# A minibinder against the thioesterase THEM4

The target is acyl-coenzyme A thioesterase THEM4 from an Anaerolineae bacterium.

Target sequence: MPDDPNQGCFACGSANPIGLRLCFAYGDGSAEACFIPETVHQGYPGLLHGGLVATLLDEAMAHAVVHSFGPAVTGELHVRLRGRGVLLGQPVVVRGRIVEHRGRYIRAKAELVGSDGALLACGEGKFMRVELGAEKPEAQNEGPAFSGAAAGRSG

Starting binder: SPEEARNARVDADLAMFFRLPAQLMPRELVIRNFRGHIREARERGDRAMARMVEKHYRAFLAQQ

Modelled complex:
Amino acid sequence: MPDDPNQGCFACGSANPIGLRLCFAYGDGSAEACFIPETVHQGYPGLLHGGLVATLLDEAMAHAVVHSFGPAVTGELHVRLRGRGVLLGQPVVVRGRIVEHRGRYIRAKAELVGSDGALLACGEGKFMRVELGAEKPEAQNEGPAFSGAAAGRSG
Amino acid sequence: SPEEARNARVDADLAMFFRLPAQLMPRELVIRNFRGHIREARERGDRAMARMVEKHYRAFLAQQ
């Protein structure tokens, strides 16, 4: 979609030149992507920046939520990093899943897993489905989990 | 009761969420979202959710 407002998204946007360009596969209430950290993603030397770990977890949860329920905003994100860090150059998989919903209120969890199966980080998030107005011809669906609020456009 | 405790936690989260839209969305869209949320809760028979959202909606309308 040439007019997809998420093409510039740092996490999954295909048009962001410094983005992570995550591609998600979807299951029943879930989303998963593979990522290989590179030197441009480092925090401490040799390690993926902890803030990018949080971004991966948030995006996976957001993708699971949005795929299942449509546009949503992140209200709360909790991240737990494991002590050894995430090495550059080694593939990781991030998985998000919905664990509960009550109408528009949604809870999700995510895990970041190394190629050896180790749990490298985990997260939980609280999301709220929102109605967005369609603004012609302008943007919809601004990375709902990252913004912390729905991008309101014409309805 | 366990249900009351769960509802109290949900209510706190609703308060958080409803502050966010008011900051970043046109007022009319915020109102549409409150009304939709309440309508959907009533249609599901979730009276507790409807009352919680109605409370926050009234507070929103009372703001200057």
């Amino acid at each position: 979609m040439p007019d997809d407002p998420n093409q510039g998204c740092f996490a999954c946007g295909s048009a962001n030149p410094i983005g992570l360009r995550l591609c998600f596969a979807y299951g029943d209430g879930s989303a998963e992507a593979c990522f290989i950290p590179e030197t441009v993603h480092q925090g401490y030397p040799g390690l993926l920046h902890g803030g990018l770990v949080a971004t991966l977890l948030d995006e996976a949860m957001a993708h699971a939520v949005v795929h299942s329920f449509g546009p949503a905003v992140t209200g709360e994100l909790h991240v737990r990093l494991r002590g050894r860090g995430v090495l550059l150059g080694q593939p990781v998989v991030v998985r998000g899943r919905i664990v509960e919903h009550r109408g528009r209120y949604i809870r999700a969890k995510a895990e970041l897993v190394g190629s050896d199966g180790a749990l490298l980080a985990c997260g939980e998030g609280k999301f709220m489905r929102v109605e967005l107005g369609a603004e012609k011809p302008e943007a919809q669906n601004e990375g709902p989990a990252f913004s912390g609020a729905a991008a309101g456009r014409s309805g | 009761s366990p249900e009351e405790a769960r509802n109290a936690r949900v209510d706190a989260d609703l308060a958080m969420f409803f502050r966010l839209p008011a900051q970043l969305m046109p007022r009319e869209l915020v109102i549409r979202n409150f009304r939709g949320h309440i309508r959907e809760a009533r249609e599901r028979g979730d009276r507790a959710m409807a009352r919680m959202v109605e409370k926050h909606y009234r507070a929103f309308l009372a703001q200057q």

All structures and binding outcomes here are computed predictions, with no experiment behind them.

## Helix 2 and the target's Arg104 and Glu131

Design 1 carries L24M and N33R. What it does to predicted binding, relative to the starting binder, is reduce it sharply. Binder Asn33 hydrogen-bonds to target Arg104 and the Glu131 backbone, while Leu24 has no stable contact. A long, positive arginine may clash with Arg104, but the variant cannot be placed reliably on the target, so this is an inference. The starting binder is the current lead.

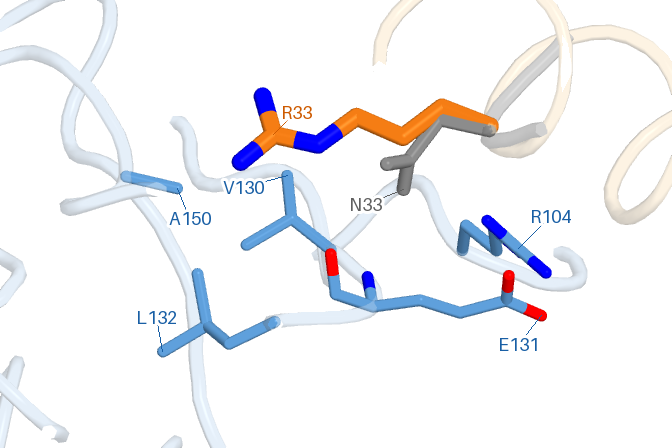
N33R overlaid on the starting pose near Arg104 and Glu131, with the old side chain gray, the new one orange and target residues blue. The close-ups each come from a single predicted structure, whose polar contacts are dashed; the text counts only contacts that most of the models share.

Design 2, with E40D and M52L, would be expected to bind far more weakly than the current lead. Binder Glu40 forms salt bridges with target Arg104 and Arg129, while Met52 only grazes target Arg102. Aspartate keeps the charge but may fall short of the arginines. No dependable complex emerges to check this.

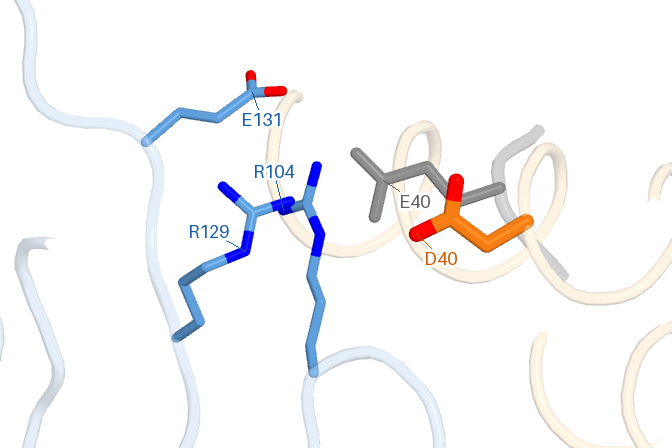
E40D overlaid on the starting pose, with target Arg104, Arg129 and Glu131.

## Helix 1, the loops and helix 2

In design 3, M16R and P26K, the predicted interaction is greatly weakened and the binding mode is uncertain. Binder Met16 lies against target Gly75 and Glu76, a flat patch that may suit methionine better than a charged group. Pro26 has no stable contact, though lysine could loosen its loop.

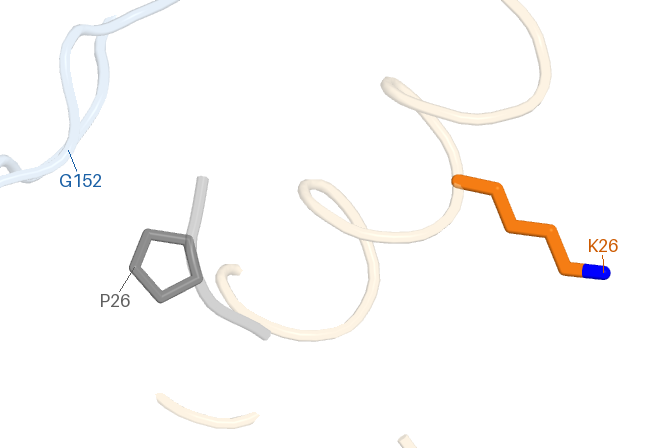
P26K overlaid on the starting pose, with target Gly152.

Design 4 combines L20A, R32N and D46V. In the modelled complex it binds far less favorably than the current lead and finds no clear position. Binder Arg32 pairs with target Glu131, and binder Asp46 with target Arg102. Neutral replacements cannot form these salt bridges. Leu20 has no lasting target contact.

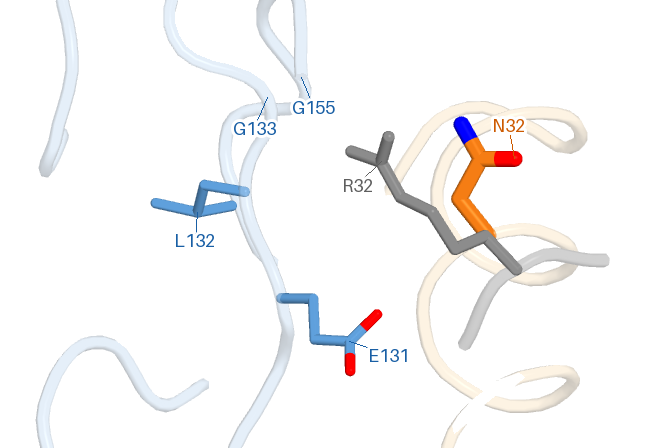
R32N overlaid on the starting pose, with target Glu131, Leu132 and Gly133.

Design 5 brings together P26S, N33R and H37Y, and predicted binding drops steeply. Binder His37 rests against target Arg104 and Met128, where tyrosine needs more room. With the Asn33 hydrogen bonds and the loop proline also at stake, and no trustworthy structure, the cause is unresolved.

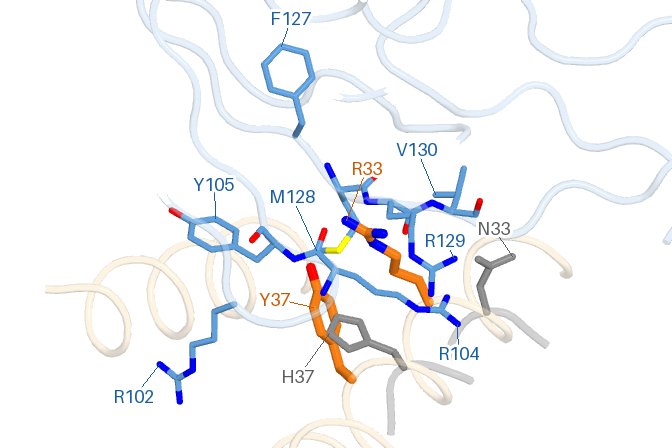
N33R and H37Y overlaid on the starting pose, with target Arg104, Met128 and Val130.

Design 6, with M16T, F17V and G36W, should bind much more weakly according to the prediction, which yields no secure placement. Binder Phe17 spreads over target Val73, Gly75, Tyr105 and Lys126 through Met128. Short, branched residues at 16 and 17 probably leave this strand surface poorly covered, while tryptophan at 36 may crowd target Arg104.

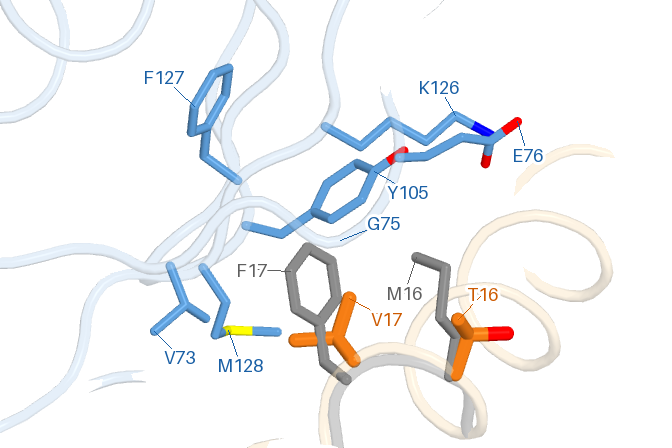
F17V and M16T overlaid on the starting pose, with target Val73, Gly75, Tyr105 and Met128.

In design 7, D13N, F17L and M25Q, the computed interaction is much weaker, with no reliable orientation. Binder Asp13 hydrogen-bonds to target Tyr105 and forms a salt bridge with Lys126, despite the nearby negative Glu76. Asparagine gives up that charge. Leucine also trims position 17, and Met25 only brushes target Glu131. Their effects cannot be separated here.

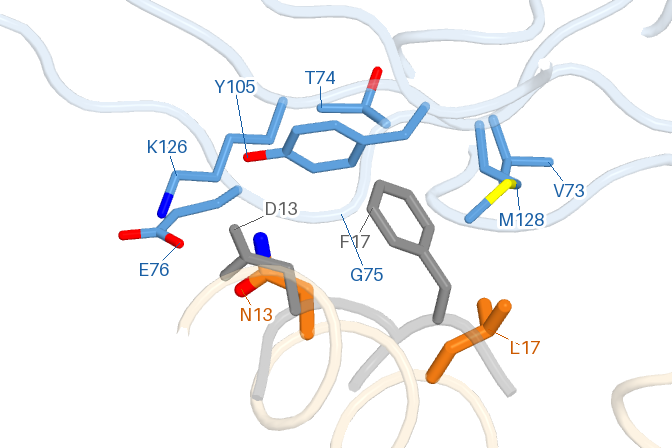
F17L and D13N overlaid on the starting pose, with target Glu76, Tyr105, Lys126 and Met128.

Design 8 carries R32Q, H37K and E40K, and is modelled to bind far less favorably than the current lead. No convincing complex forms. Lysines at binder positions 37 and 40 would face the target's positive Arg104 and Arg129 patch, so repulsion is plausible. Gln32 also cannot keep the salt bridge to target Glu131.

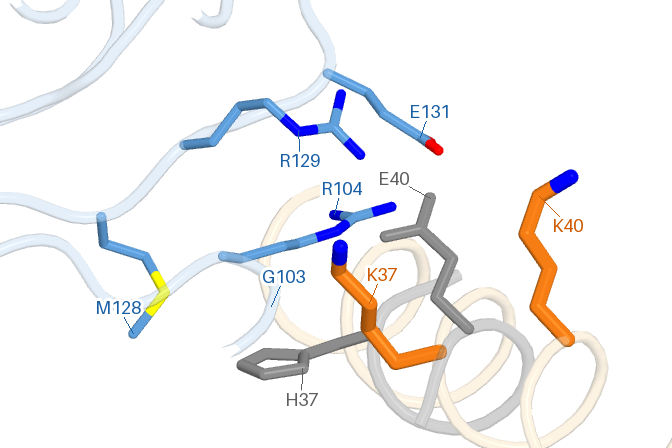
H37K and E40K overlaid on the starting pose, with target Arg104, Met128 and Arg129.

What design 9, with V10S, F17Y and R32N, does to predicted binding is cut it severely, leaving the pose undetermined. Binder Val10 leans on target Tyr105, and serine offers less nonpolar surface. Tyrosine at 17 may bury a hydroxyl without a partner, and position 32 again loses its charge.

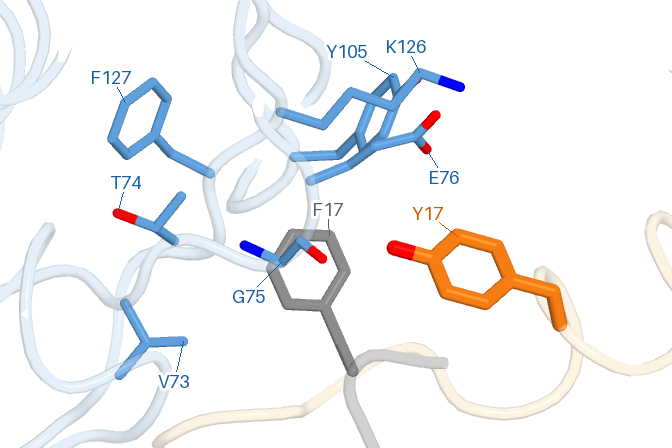
F17Y overlaid on the starting pose, with target Val73, Gly75, Tyr105 and Phe127.

## The surface around the target's Tyr105 and Met128

Design 10, with F17L, L24E and H37F, would be expected to bind more tightly, and it becomes the current lead. Binder Leu17 keeps target Gly75, Tyr105, Phe127 and Met128 but lets go of Val73 and Lys126. Phe37 adds target Tyr105 to the Arg104 and Met128 contacts that histidine made. Glu24 makes no stable contact.

Binder Met25 and Asn33 now touch target Val130, though Asn33 loses its backbone hydrogen bond to Arg104. A compact leucine and a nonpolar ring may fit better together around target Met128, but no single mutation can take the credit. F17L, also in design 7, is evidently acceptable in this company.

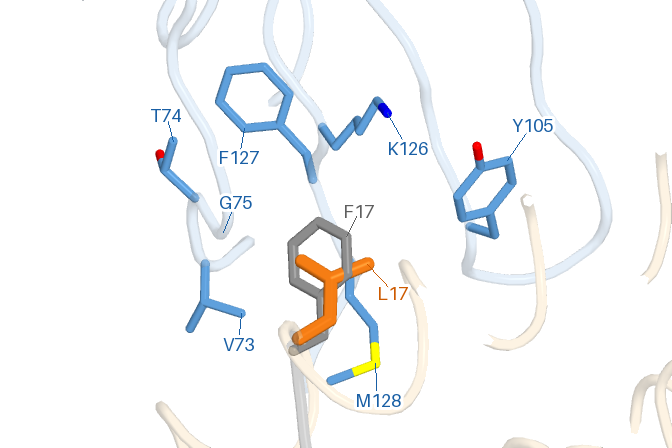
F17L with the old binder overlaid on the new pose, beside target Gly75, Tyr105, Phe127 and Met128.

In design 11, P21V, N33K and E40A, the predicted interaction is greatly weakened, with no settled pose. Binder Pro21 touches target Val73. Lysine at 33 could disrupt the hydrogen bonds to target Arg104 and Glu131, while alanine at 40 removes the acid facing Arg104 and Arg129. Together they would leave helix 2 more positive beside those arginines.

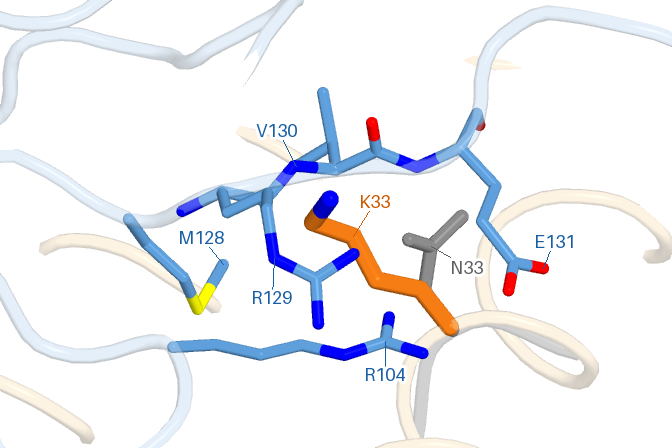
N33K overlaid on the earlier pose, with target Arg104, Val130 and Glu131.

Design 12 carries L17F and F37M, and in the modelled complex binds far less favorably than the current lead. Binder Phe17 regains target Val73 and Lys126, but Met37 misses Tyr105. Binder Phe18 loses target Met128, and Met25 loses Val130. Wider contact at 17 does not ensure a better fit, and the result is consistent with Leu17 and Phe37 working as a pair.

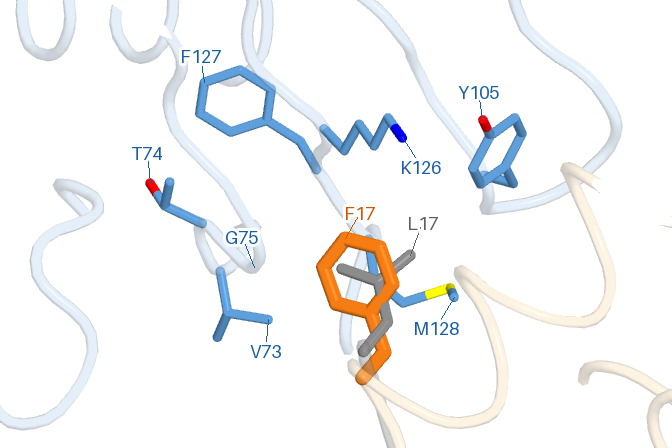
L17F with the old binder overlaid on the new pose, beside target Val73, Tyr105, Lys126 and Met128.

Design 13 introduces A15G, F18W and A59E. Predicted binding falls sharply, and the binder has no well-defined position. Of the replaced residues, only Phe18 steadily touches the target, at Met128. Tryptophan adds bulk there, while glycine at 15 could destabilize helix 1. The contacts do not identify the cause.

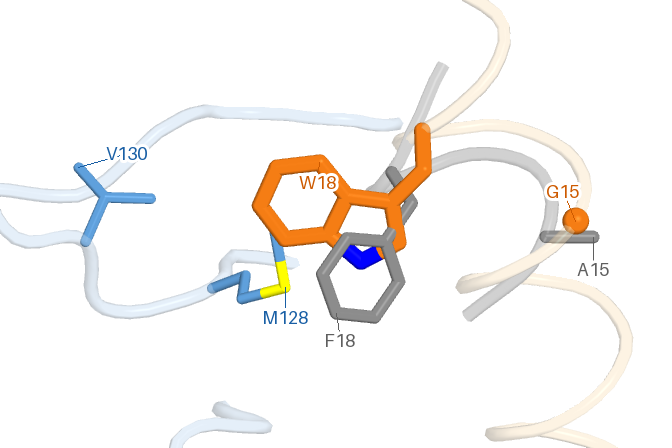
F18W and A15G overlaid on the earlier pose, with target Met128 and Val130.

## The target's Arg102 and Arg104

Design 14, with R32Q and M49Y, would be expected to bind far more weakly. In the current lead, binder Arg32 only skims target Glu131, Gly133 and Ala134, while Met49 in helix 3 lies against target Arg102. A rigid tyrosine may fit there less well than flexible methionine, though there is no reliable structure to show it.

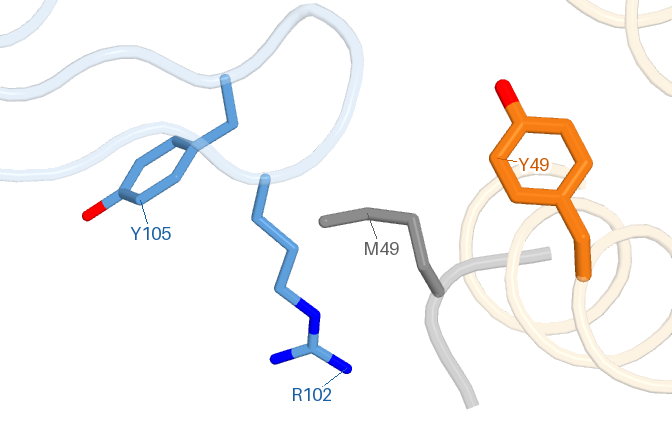
M49Y overlaid on the earlier pose, with target Arg102 and Tyr105.

In design 15, F18W, F37W and M52D, the computed interaction is much weaker and the pose is unresolved. Tryptophan may overfill the space binder Phe37 occupies among target Arg104, Tyr105 and Met128, especially with position 18 also enlarged. Aspartate at 52, near target Arg102, could also disturb the binder's own packing.

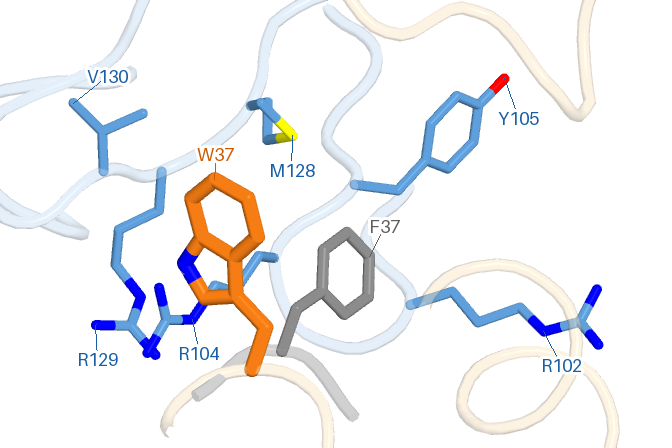
F37W overlaid on the earlier pose, with target Arg104, Tyr105 and Met128.

## Helix 1 along the target's strands

Design 16 pairs R9E with F18W and is modelled to bind more favorably, becoming the current lead. Binder Arg9 had no stable contact, whereas Glu9 forms a salt bridge with target Lys126. Trp18 keeps the contact with target Met128. Binder Arg6 now pairs with target Glu100, and Leu17 reaches Thr74. Better charge matching may contribute, though neither mutation is isolated. Tryptophan at 18 is tolerated here, which points toward its companions in designs 13 and 15.

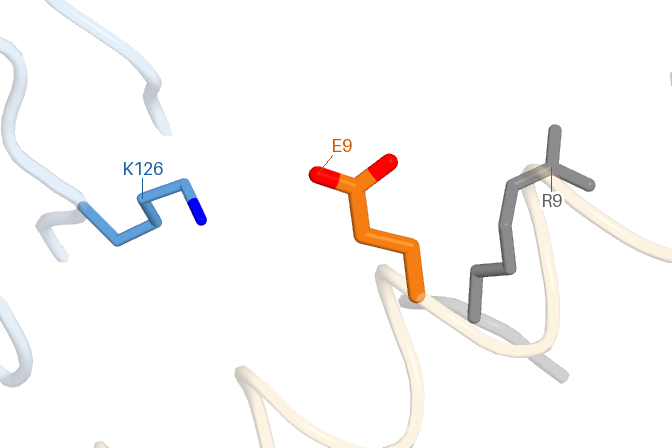
R9E beside target Lys126.

What design 17, with A15G and P26T, does to predicted binding is lower it greatly. Neither position has a stable target contact before or after. Binder Met16 loses target Gly75 and Leu17 loses Thr74, while Leu20 picks up Gly75. These small shifts hardly explain the drop. A more flexible helix and loop might.

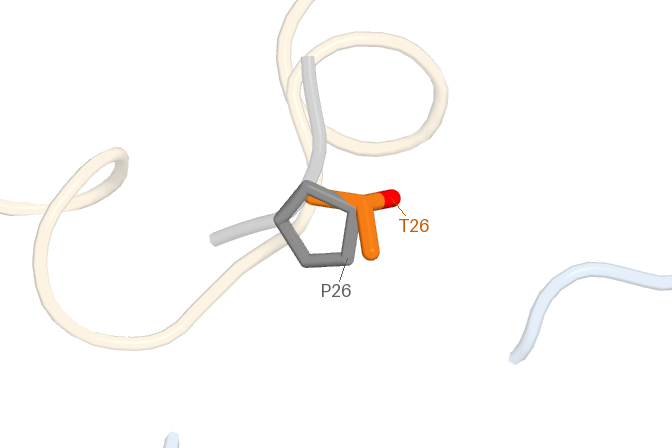
P26T with the old binder overlaid on the new pose, with no target residue close enough to draw.

Design 18, with L20I, P21V and Q23S, would be expected to bind more tightly, and it takes over as the current lead. Binder Ile20 settles on target Gly75, where leucine had no stable contact. Val21 keeps target Val73 and adds Met128, while Ser23 stays out of contact. The Glu9 salt bridge and Leu17's contact with Thr74 disappear, so neither seems essential. The likely benefit is nonpolar packing extended along the target's strands.

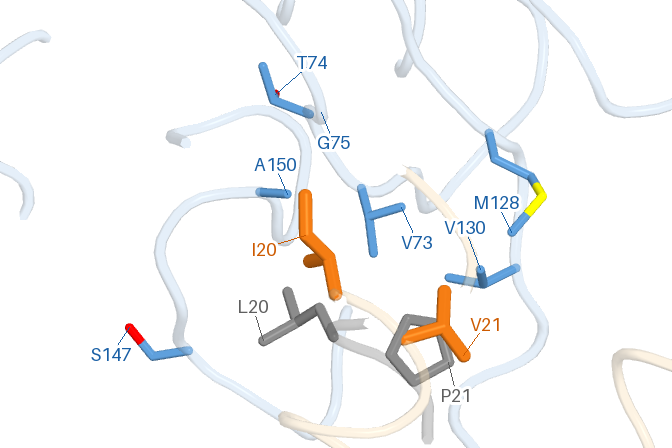
P21V and L20I beside target Val73, Gly75 and Met128.

## The charged edges of the interface

In design 19, R6K, F37H and E40A, the predicted interaction is weakened. Binder Lys6 keeps the salt bridge to target Glu100 but sits near the positive Arg107. His37 touches target Arg104 and Met128, as Phe37 does in the current lead. Ala40 loses the salt bridges to target Arg104 and Arg129.

Binder Asn33 also loses its hydrogen bond to Arg104, and Val21 its contact with Met128. Binder Arg44 now touches target Gly103, and Arg39 no longer sits close to Arg104's like charge. The lost polar bonds probably outweigh these gains, and the mutations are not kept.

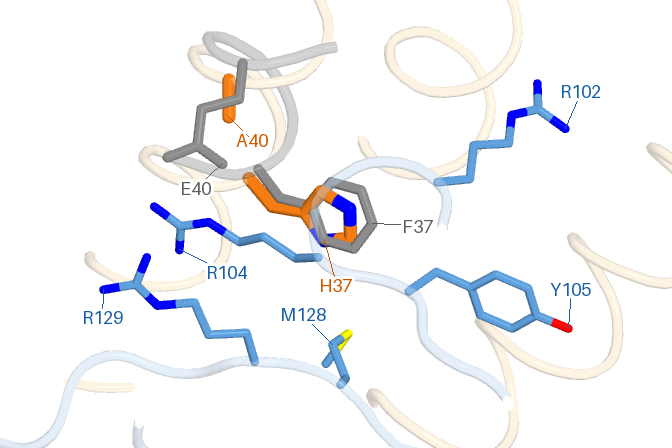
F37H and E40A beside target Arg104, Met128 and Arg129.

## What this target wants from a binder

The best binder is design 18, carrying R9E, F17L, F18W, L20I, P21V, Q23S, L24E and H37F. It is predicted to bind far better than the starting binder, with a confidently modelled interface.

Final binder: SPEEARNAEVDADLAMLWRIVASEMPRELVIRNFRGFIREARERGDRAMARMVEKHYRAFLAQQ

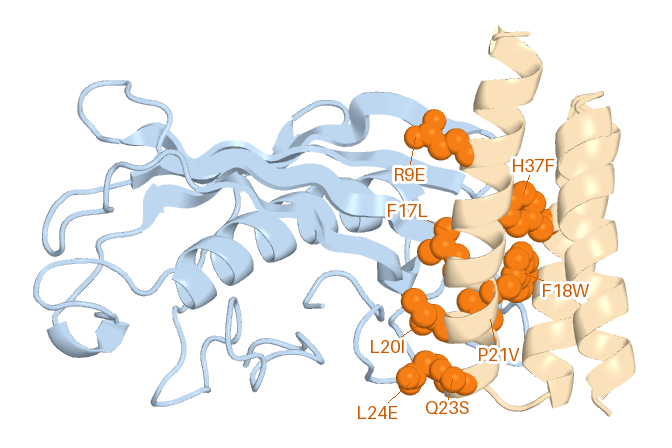
The final complex, with the target pale blue, the binder pale orange and side chains that differ from the start as orange spheres.

The predictions favor a nonpolar center over the target's Val73, Gly75, Tyr105, Phe127 and Met128. The binder supplies aliphatic side chains at Val10, Met16, Leu17, Ile20 and Val21, and aromatic rings at Trp18 and Phe37. Binder Met25 and Leu29 extend this packing to target Val130 and Leu132.

Around that center, they favor complementary polar groups. Binder Asp13 meets target Tyr105 and Lys126, Glu40 meets Arg104 and Arg129, and Arg6 meets Glu100. Binder Asn7, Asp46 and Met49 surround target Arg102. The small, neutral Asn33 hydrogen-bonds to target Arg104 and the Glu131 backbone, and Arg32 to the Gly133 backbone.

The predictions argue against positive residues at binder positions 33, 37 and 40, against shortening or neutralizing Glu40, and against replacing Arg32. They also disfavor glycine at 15 and the loss of Pro26, although neither position steadily touches the target. Every design changes several residues at once, so these preferences describe combinations more securely than single mutations.